# Designing a nanobody against an ArsR family regulator

The target is an ArsR family transcriptional regulator from Oceanospirillales.

Target sequence: MNTHQLAKAFKALSNENRLAIYLEILRHREGLLKPDAPQCGGGCMLADIISSLNIGAPTVSHHMKELINADLIEVEKQGKFLLCRINADTQLELEQFFSLSGQIQLESELTPAR

Starting nanobody, numbered sequentially: QVQLQESGGGLVQPGGSLRLSCAASGTISDLFYVGWYRQAPGKERELVASILDDIGAAYAESVEGRFTISRDNVKNTLYLQMNSLKPEDTAMYYCRDYAGDSWGQGTQVTVSS

Predicted structure:
Amino acid sequence: MNTHQLAKAFKALSNENRLAIYLEILRHREGLLKPDAPQCGGGCMLADIISSLNIGAPTVSHHMKELINADLIEVEKQGKFLLCRINADTQLELEQFFSLSGQIQLESELTPAR
Amino acid sequence: QVQLQESGGGLVQPGGSLRLSCAASGTISDLFYVGWYRQAPGKERELVASILDDIGAAYAESVEGRFTISRDNVKNTLYLQMNSLKPEDTAMYYCRDYAGDSWGQGTQVTVSS
């Protein structure tokens, strides 16, 4: 991931509600948007996002589009259902960035920085 | 509170077409994640098509290629264009707003010669 792509991902995650949506999708792992799933019913992940975060559906729609545009999440067709999940490649690259940032932060602790 | 109202049902001959509409009213009017279900007499209600805003849509195998779900952002209305209708498409059709977990009252579609 180059600096431009990384900055785009961080910009997408910098909004508190958008970050919360990302984390909710991450918690579901393979966030299924299956209307007829027995345990969750249709839109289980989306319903959890709306009810637990107390944000409206238009706000969720806007934030999901921002997350998709930043390659942080994906939505795809799976038969008669829509599947929403974390983009695993982007997640891995962000994890690698923070490992590198940990090394950089460790090196910069000779100068107190926050 | 979202209120949903279906319209556009009716009696058509096999091979005909209908366009169903679902209008939303109330405080949540985006119809962000919505779908169409149908229930034939003596059968369980089944998902026909769903759409997530302008991001993606999915269809039951029995209607794929014949039905098209769409949304009008200006009118905040959900549509189901039904082409090449068959007798097995006869059912009460319901729209559902997944975000608000709301259902419409239904509109009857009858396909018979």
């Amino acid at each position: 991931m180059n600096t431009h792509q990384l900055a785009k991902a961080f910009k997408a995650l910098s909004n508190e509600n958008r970050l919360a949506i990302y984390l909710e999708i991450l918690r579901h792992r393979e966030g299924l948007l299956k209307p007829d799933a027995p345990q969750c019913g249709g839109g289980c992940m989306l319903a959890d996002i709306i009810s637990s975060l107390n944000i409206g559906a238009p706000t969720v729609s806007h934030h999901m589009k921002e997350l998709i545009n930043a390659d942080l999440i994906e939505v795809e067709k799976q038969g008669k259902f829509l599947l929403c999940r974390i983009n695993a490649d982007t997640q891995l690259e962000l994890e690698q960035f923070f490992s590198l940032s940990g090394q950089i932060q460790l090196e910069s602790e000779l100068t107190p920085a926050r | 509170q979202v209120q949903l109202q279906e319209s556009g049902g009716g009696l058509v001959q096999p091979g005909g077409s209908l366009r169903l509409s679902c209008a939303a009213s109330g405080t949540i009017s985006d119809l962000f994640y919505v779908g169409w279900y149908r229930q034939a007499p003596g059968k369980e209600r089944e998902l026909v098509a769903s759409i997530l805003d302008d991001i993606g849509a999915a269809y039951a195998e029995s209607v794929e290629g014949r039905f098209t779900i769409s949304r009008d952002n200006v009118k905040n209305t959900l549509y189901l264009q039904m082409n090449s209708l068959k007798p097995e498409d006869t059912a009460m059709y319901y729209c559902r707003d997944y975000a608000g977990d709301s259902w419409g009252q239904g509109t009857q579609v009858t396909v018979s010669s």

Every structure and outcome here is a computational prediction of the interface, not a laboratory measurement.

## CDR2 and the target's helices

The first mutant is I55L+G56D+Y59R. In the starting design, which serves as the reference, I55 rests against target K65, I68 and V75, while G56 grazes target L82 and Y59 grazes target G79 and K80. Predicted recognition of the target is far poorer in this mutant. No reliable pose emerges, perhaps because D56 puts a charge near nonpolar L82.

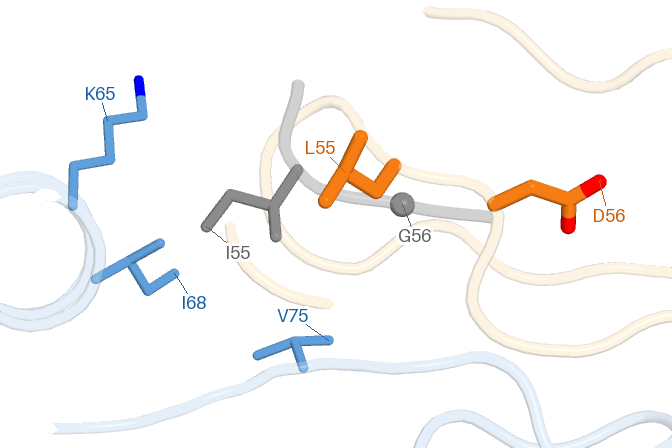
I55L+G56D overlaid on the reference pose near target K65, I68 and V75, with old side chains gray, new ones orange and target residues blue. Each close-up shows one of several predicted models, with close polar atoms joined by dashes; only those that persist from model to model count as bonds in the text.

D54Y+A99Y replaces an aspartate paired with target K65 and an alanine just reaching target I50 and A57. The pair strongly disfavors predicted binding. The model cannot place the binder confidently; the lost salt bridge or the bulk of Y99 could be responsible.

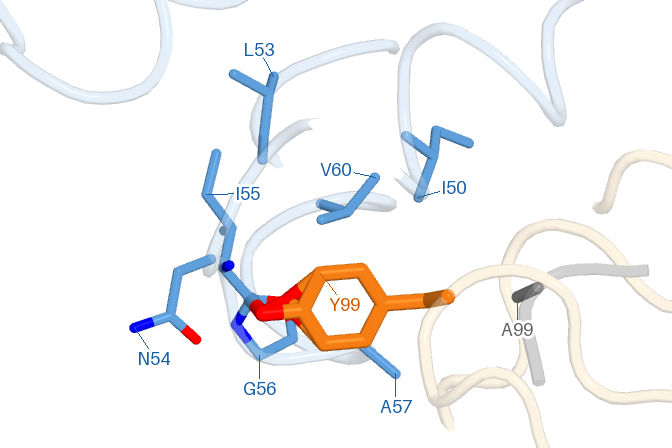
A99Y near target I50, A57 and V60.

In D53W+Y98V, the original aspartate hydrogen-bonds to target S61 and pairs with K65, and the tyrosine lies against target P35. The model rates this mutant as roughly neutral for binding. The pose shifts: W53 covers target A57, P58 and S61, while V98 only brushes F81. Binder Y33 and S50 gain hydrogen bonds to the target backbone, which may offset the losses. The reference stays.

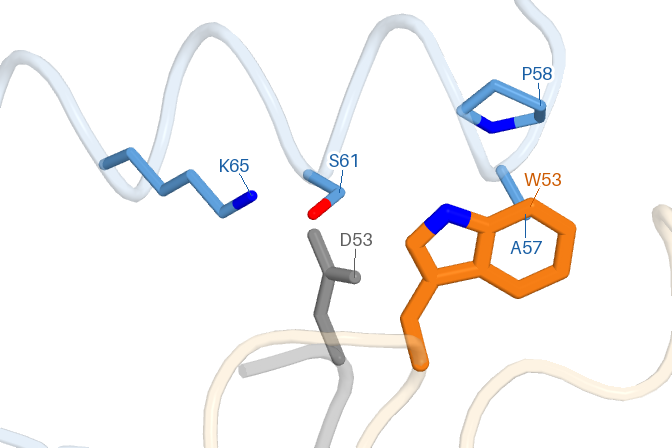
D53W with target A57, P58, S61 and K65.

Y33V+D53H changes that aspartate again, together with a tyrosine that contacts target L33 and L46 and hydrogen-bonds to the L33 backbone. Modelled recognition falls far below the reference, with no dependable pose. Since D53 could be replaced in the previous mutant, suspicion falls on valine, which lacks tyrosine's reach and hydroxyl.

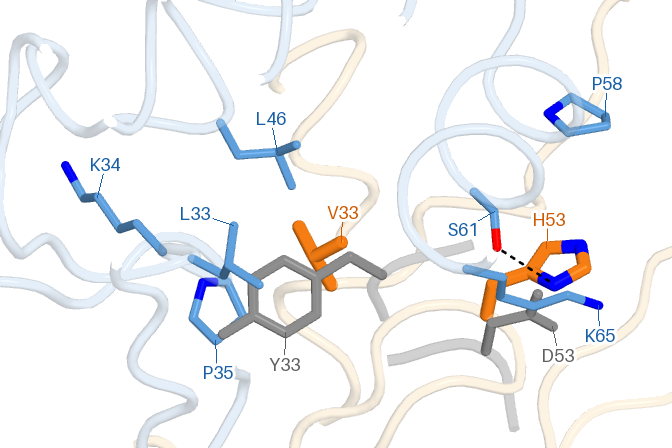
Y33V+D53H near target L33, L46, S61 and K65.

S50D+D54G+A99G alters light contacts from S50 to target K80 and L82 and from A99 to target I50 and A57, along with D54's salt bridge. These substitutions weigh heavily against predicted binding. The complex is left uncertain, possibly because two glycines remove contacts and loosen the loops.

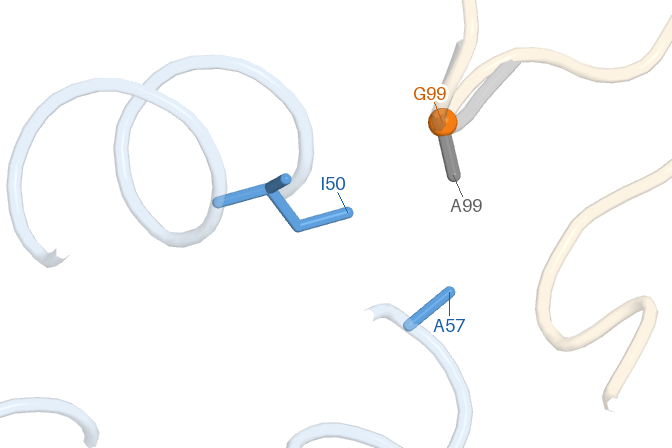
A99G overlaid on the reference pose beside target I50 and A57.

## The target's P35 loop and L82 strand

Y33F+G56D+R96G removes the hydroxyl from Y33, the partner of target L33, and changes residues that skim target L82 and P35, respectively. The prediction makes this mutant a loser by a wide margin. No pose is well defined, and because G56D recurs from the first mutant, the hydroxyl's importance cannot be isolated.

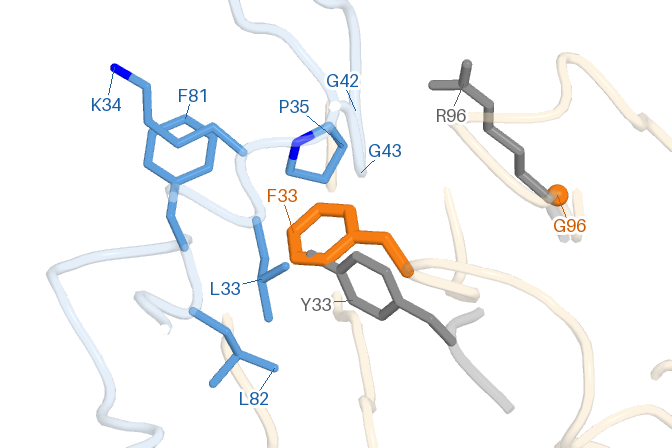
Y33F+R96G overlaid on the reference pose near target L33, P35 and L82.

I55V+R96K+Y98R shortens the isoleucine against target K65, I68 and V75 and replaces two neighbors of target P35. Recognition is predicted to be much poorer. The binder has no settled position; valine may reach less of the nonpolar surface, and arginine may suit proline less well than a ring does.

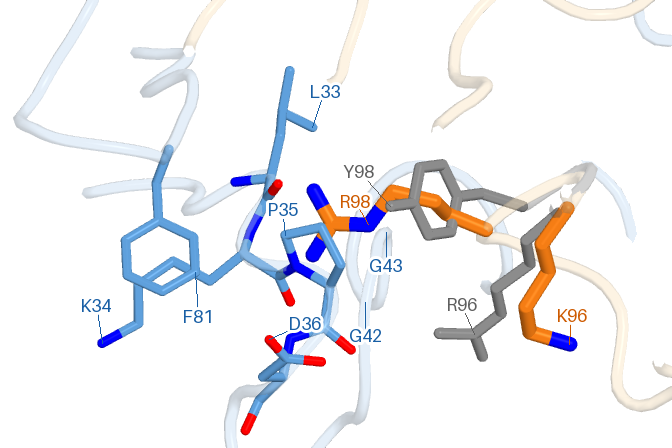
R96K+Y98R overlaid on the reference pose near target P35, D36 and F81.

G56A+D101N adds a methyl group to the glycine bordering target L82 and neutralizes an aspartate with no steady target contact. The pair favors predicted binding and becomes the reference. A56 lightly touches target V75 and L82, while N101 makes no lasting contact. Binder Y33 trades target L33 for A47 and I50, and binder L52 gains target L46. A small nonpolar group plausibly suits this spot, though either substitution could contribute.

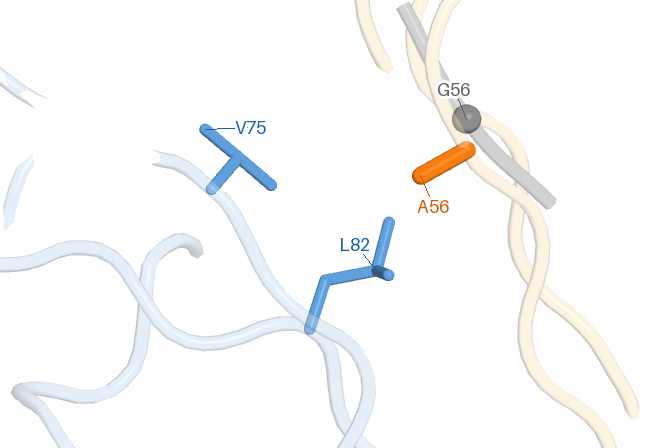
G56A beside target V75 and L82.

L52Q+Y98M replaces the leucine against target L46 and V75 and the tyrosine now against target A47. This mutant ranks as a heavy loser for computed binding. It yields no trustworthy pose, perhaps because glutamine's amide is poorly satisfied among hydrocarbon side chains.

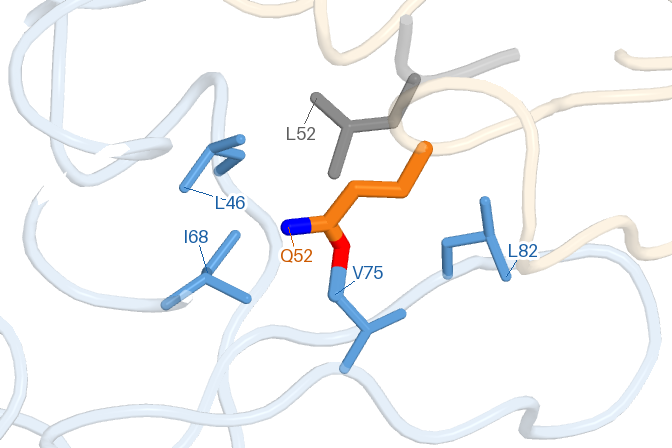
L52Q among target L46, I68, V75 and L82.

## The helical surface around target A57 and S61

A57T+A99I+G100A changes binder A57, which grazes target K77 and L82, and binder A99 and G100, which lie against and just beside target A57. Predicted recognition improves, and all three substitutions are carried forward. I99 spans target I50, A57 and V60, whereas T57 keeps its light contacts and A100 has no steady ones. Filling a nonpolar patch with isoleucine is the likeliest explanation, although it is not tested alone.

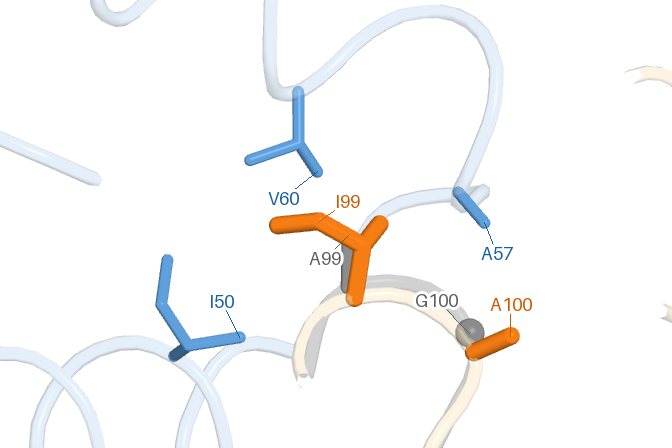
A99I+G100A near target I50, A57 and V60.

D30T+F32Q replaces an aspartate hydrogen-bonded to target S61 and a phenylalanine against target S61 and M64. Its influence on predicted binding is about neutral, so the reference stays. T30 loses contact, but Q32 hydrogen-bonds to target S61 and to the backbone of A57, V60 and S61. Binder I99 loses target I50, so polar gains may be balanced by lost packing.

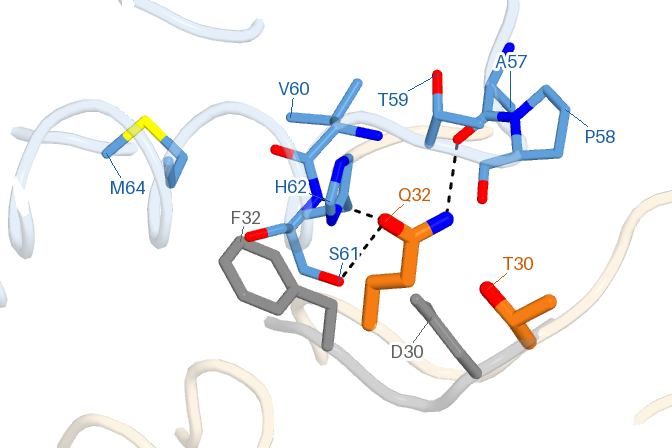
D30T+F32Q near target A57, P58, V60 and S61.

## The surface between target M64 and L82

F32Y+L52F+A58L enlarges three residues: F32 against target S61 and M64, L52 against target L46 and V75, and A58 against target K80, F81 and L82. The model marks it a loser by a large margin and finds no convincing pose. Crowding is possible, especially where alanine already sits close to the target strand.

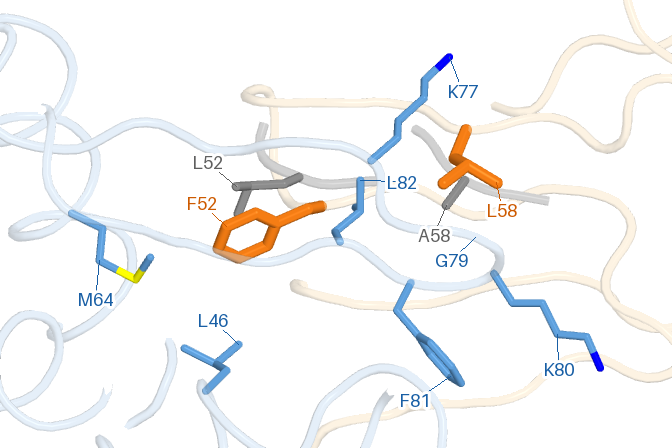
L52F+A58L near target L46, M64, K80, F81 and L82.

V34A+L52F pairs the same replacement of the leucine on target L46 and V75 with a change at a valine that has no steady target contact. Modelled recognition improves, making this the reference. The pose shifts, and F52 contacts target M64, I68 and V75, a nonpolar cluster that appears to suit its ring. Binder Y33 and S50 hydrogen-bond to the backbone of target L82 and K80, respectively. A34 stays out of contact but might help indirectly. L52F alone is therefore an unlikely explanation for the preceding loss.

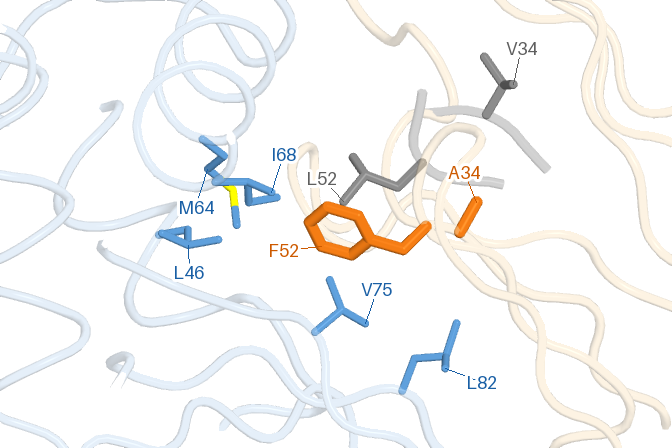
V34A+L52F with target L46, M64, I68, V75 and L82.

F52Y+Y98Q adds a hydroxyl to the ring against target M64, I68 and V75 and removes the ring that is back against target P35. The pair sharply disfavors predicted binding. No secure pose remains; burying a hydroxyl or losing the proline contact could each be costly.

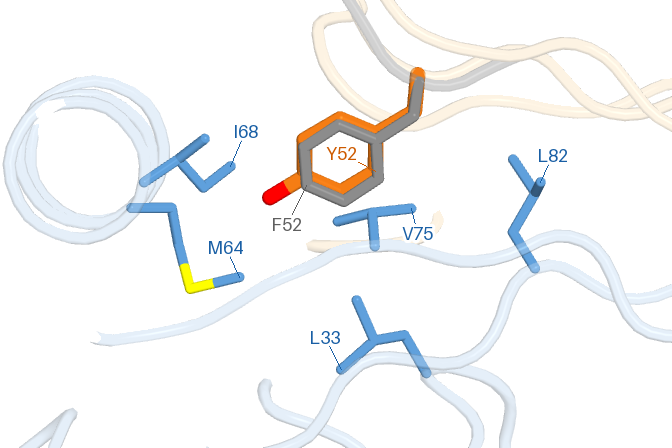
F52Y near target M64, I68, V75 and L82.

S29T+I55M changes a serine skimming target P58 and the isoleucine against target I68. The prediction counts it a loser for binding. T29 brushes target A57, M55 still meets I68, and binder R96 gains a hydrogen bond to the target P35 backbone. These contacts do not explain the decline.

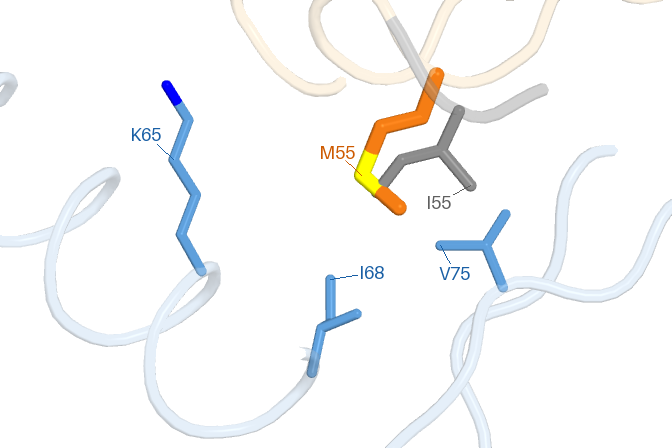
I55M beside target K65, I68 and V75.

Y33G+I55Y+T57N replaces Y33, which contacts target P35 and L82, I55 on target I68, and T57 at the edge of target K77 and L82. Predicted recognition is far poorer than in the reference. The pose is unresolved, plausibly because glycine leaves a gap where the tyrosine stood.

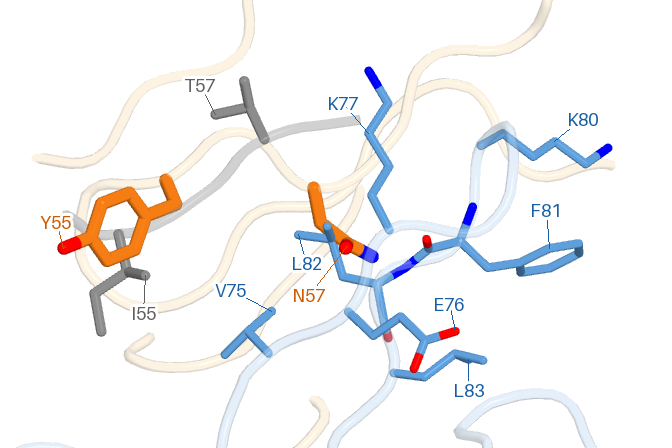
I55Y+T57N overlaid on the reference pose near target V75, K77 and L82.

Y33D+Y59D+Y98F changes three tyrosines: Y33 on target P35 and L82, Y59 grazing target G79 and K80, and Y98 on target P35. Together they strongly disfavor computed binding, leaving no credible pose. D33 would put a short, charged side chain against nonpolar residues, a likely though unproven cause.

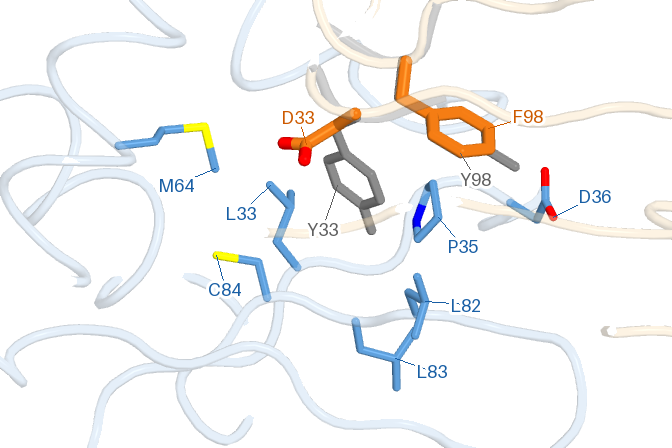
Y33D+Y98F overlaid on the reference pose near target P35, D36 and L82.

## The complete interface

The best design carries V34A+L52F+G56A+A57T+A99I+G100A+D101N. Its interface is confidently modelled, and its predicted binding is far better than that of the starting nanobody.

Final sequence: QVQLQESGGGLVQPGGSLRLSCAASGTISDLFYAGWYRQAPGKERELVASIFDDIATAYAESVEGRFTISRDNVKNTLYLQMNSLKPEDTAMYYCRDYIANSWGQGTQVTVSS

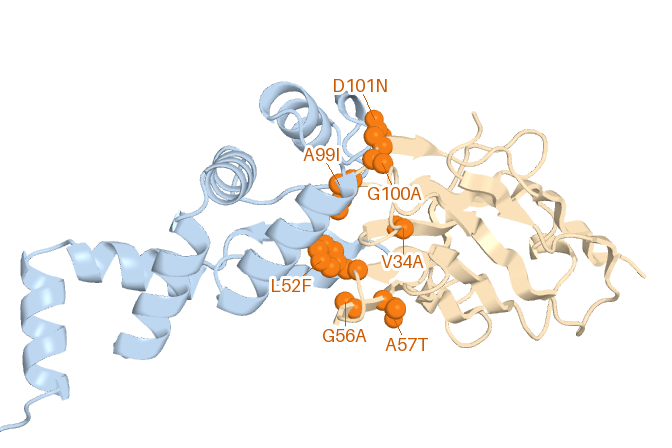
The final complex, with the target pale blue, the binder pale orange and substituted side chains as orange spheres.

The predictions favor nonpolar side chains on the target's helical surface: binder F52 against target M64, I68 and V75, binder I55 against I68, and binder I99 against target A57, V60, S61 and M64. Along the target strand at K77 to L82, they favor small residues such as binder S50, A56 and A58, with binder Y33 and S50 hydrogen-bonding to the backbone.

Polar partners complete the modelled interface. Binder D53 and D54 pair with target K65, and binder Y37 and R96 engage target D36, next to binder Y98 on P35. Binder positions 30, 32, 53 and 98 accept some alternatives in particular combinations.

The predictions argue against replacing binder Y33, D54 or I55, and against a polar group at 52, an acid at 56 or extra bulk at 58. Each warning rests on mutants with several substitutions, so none establishes the cost of a single change.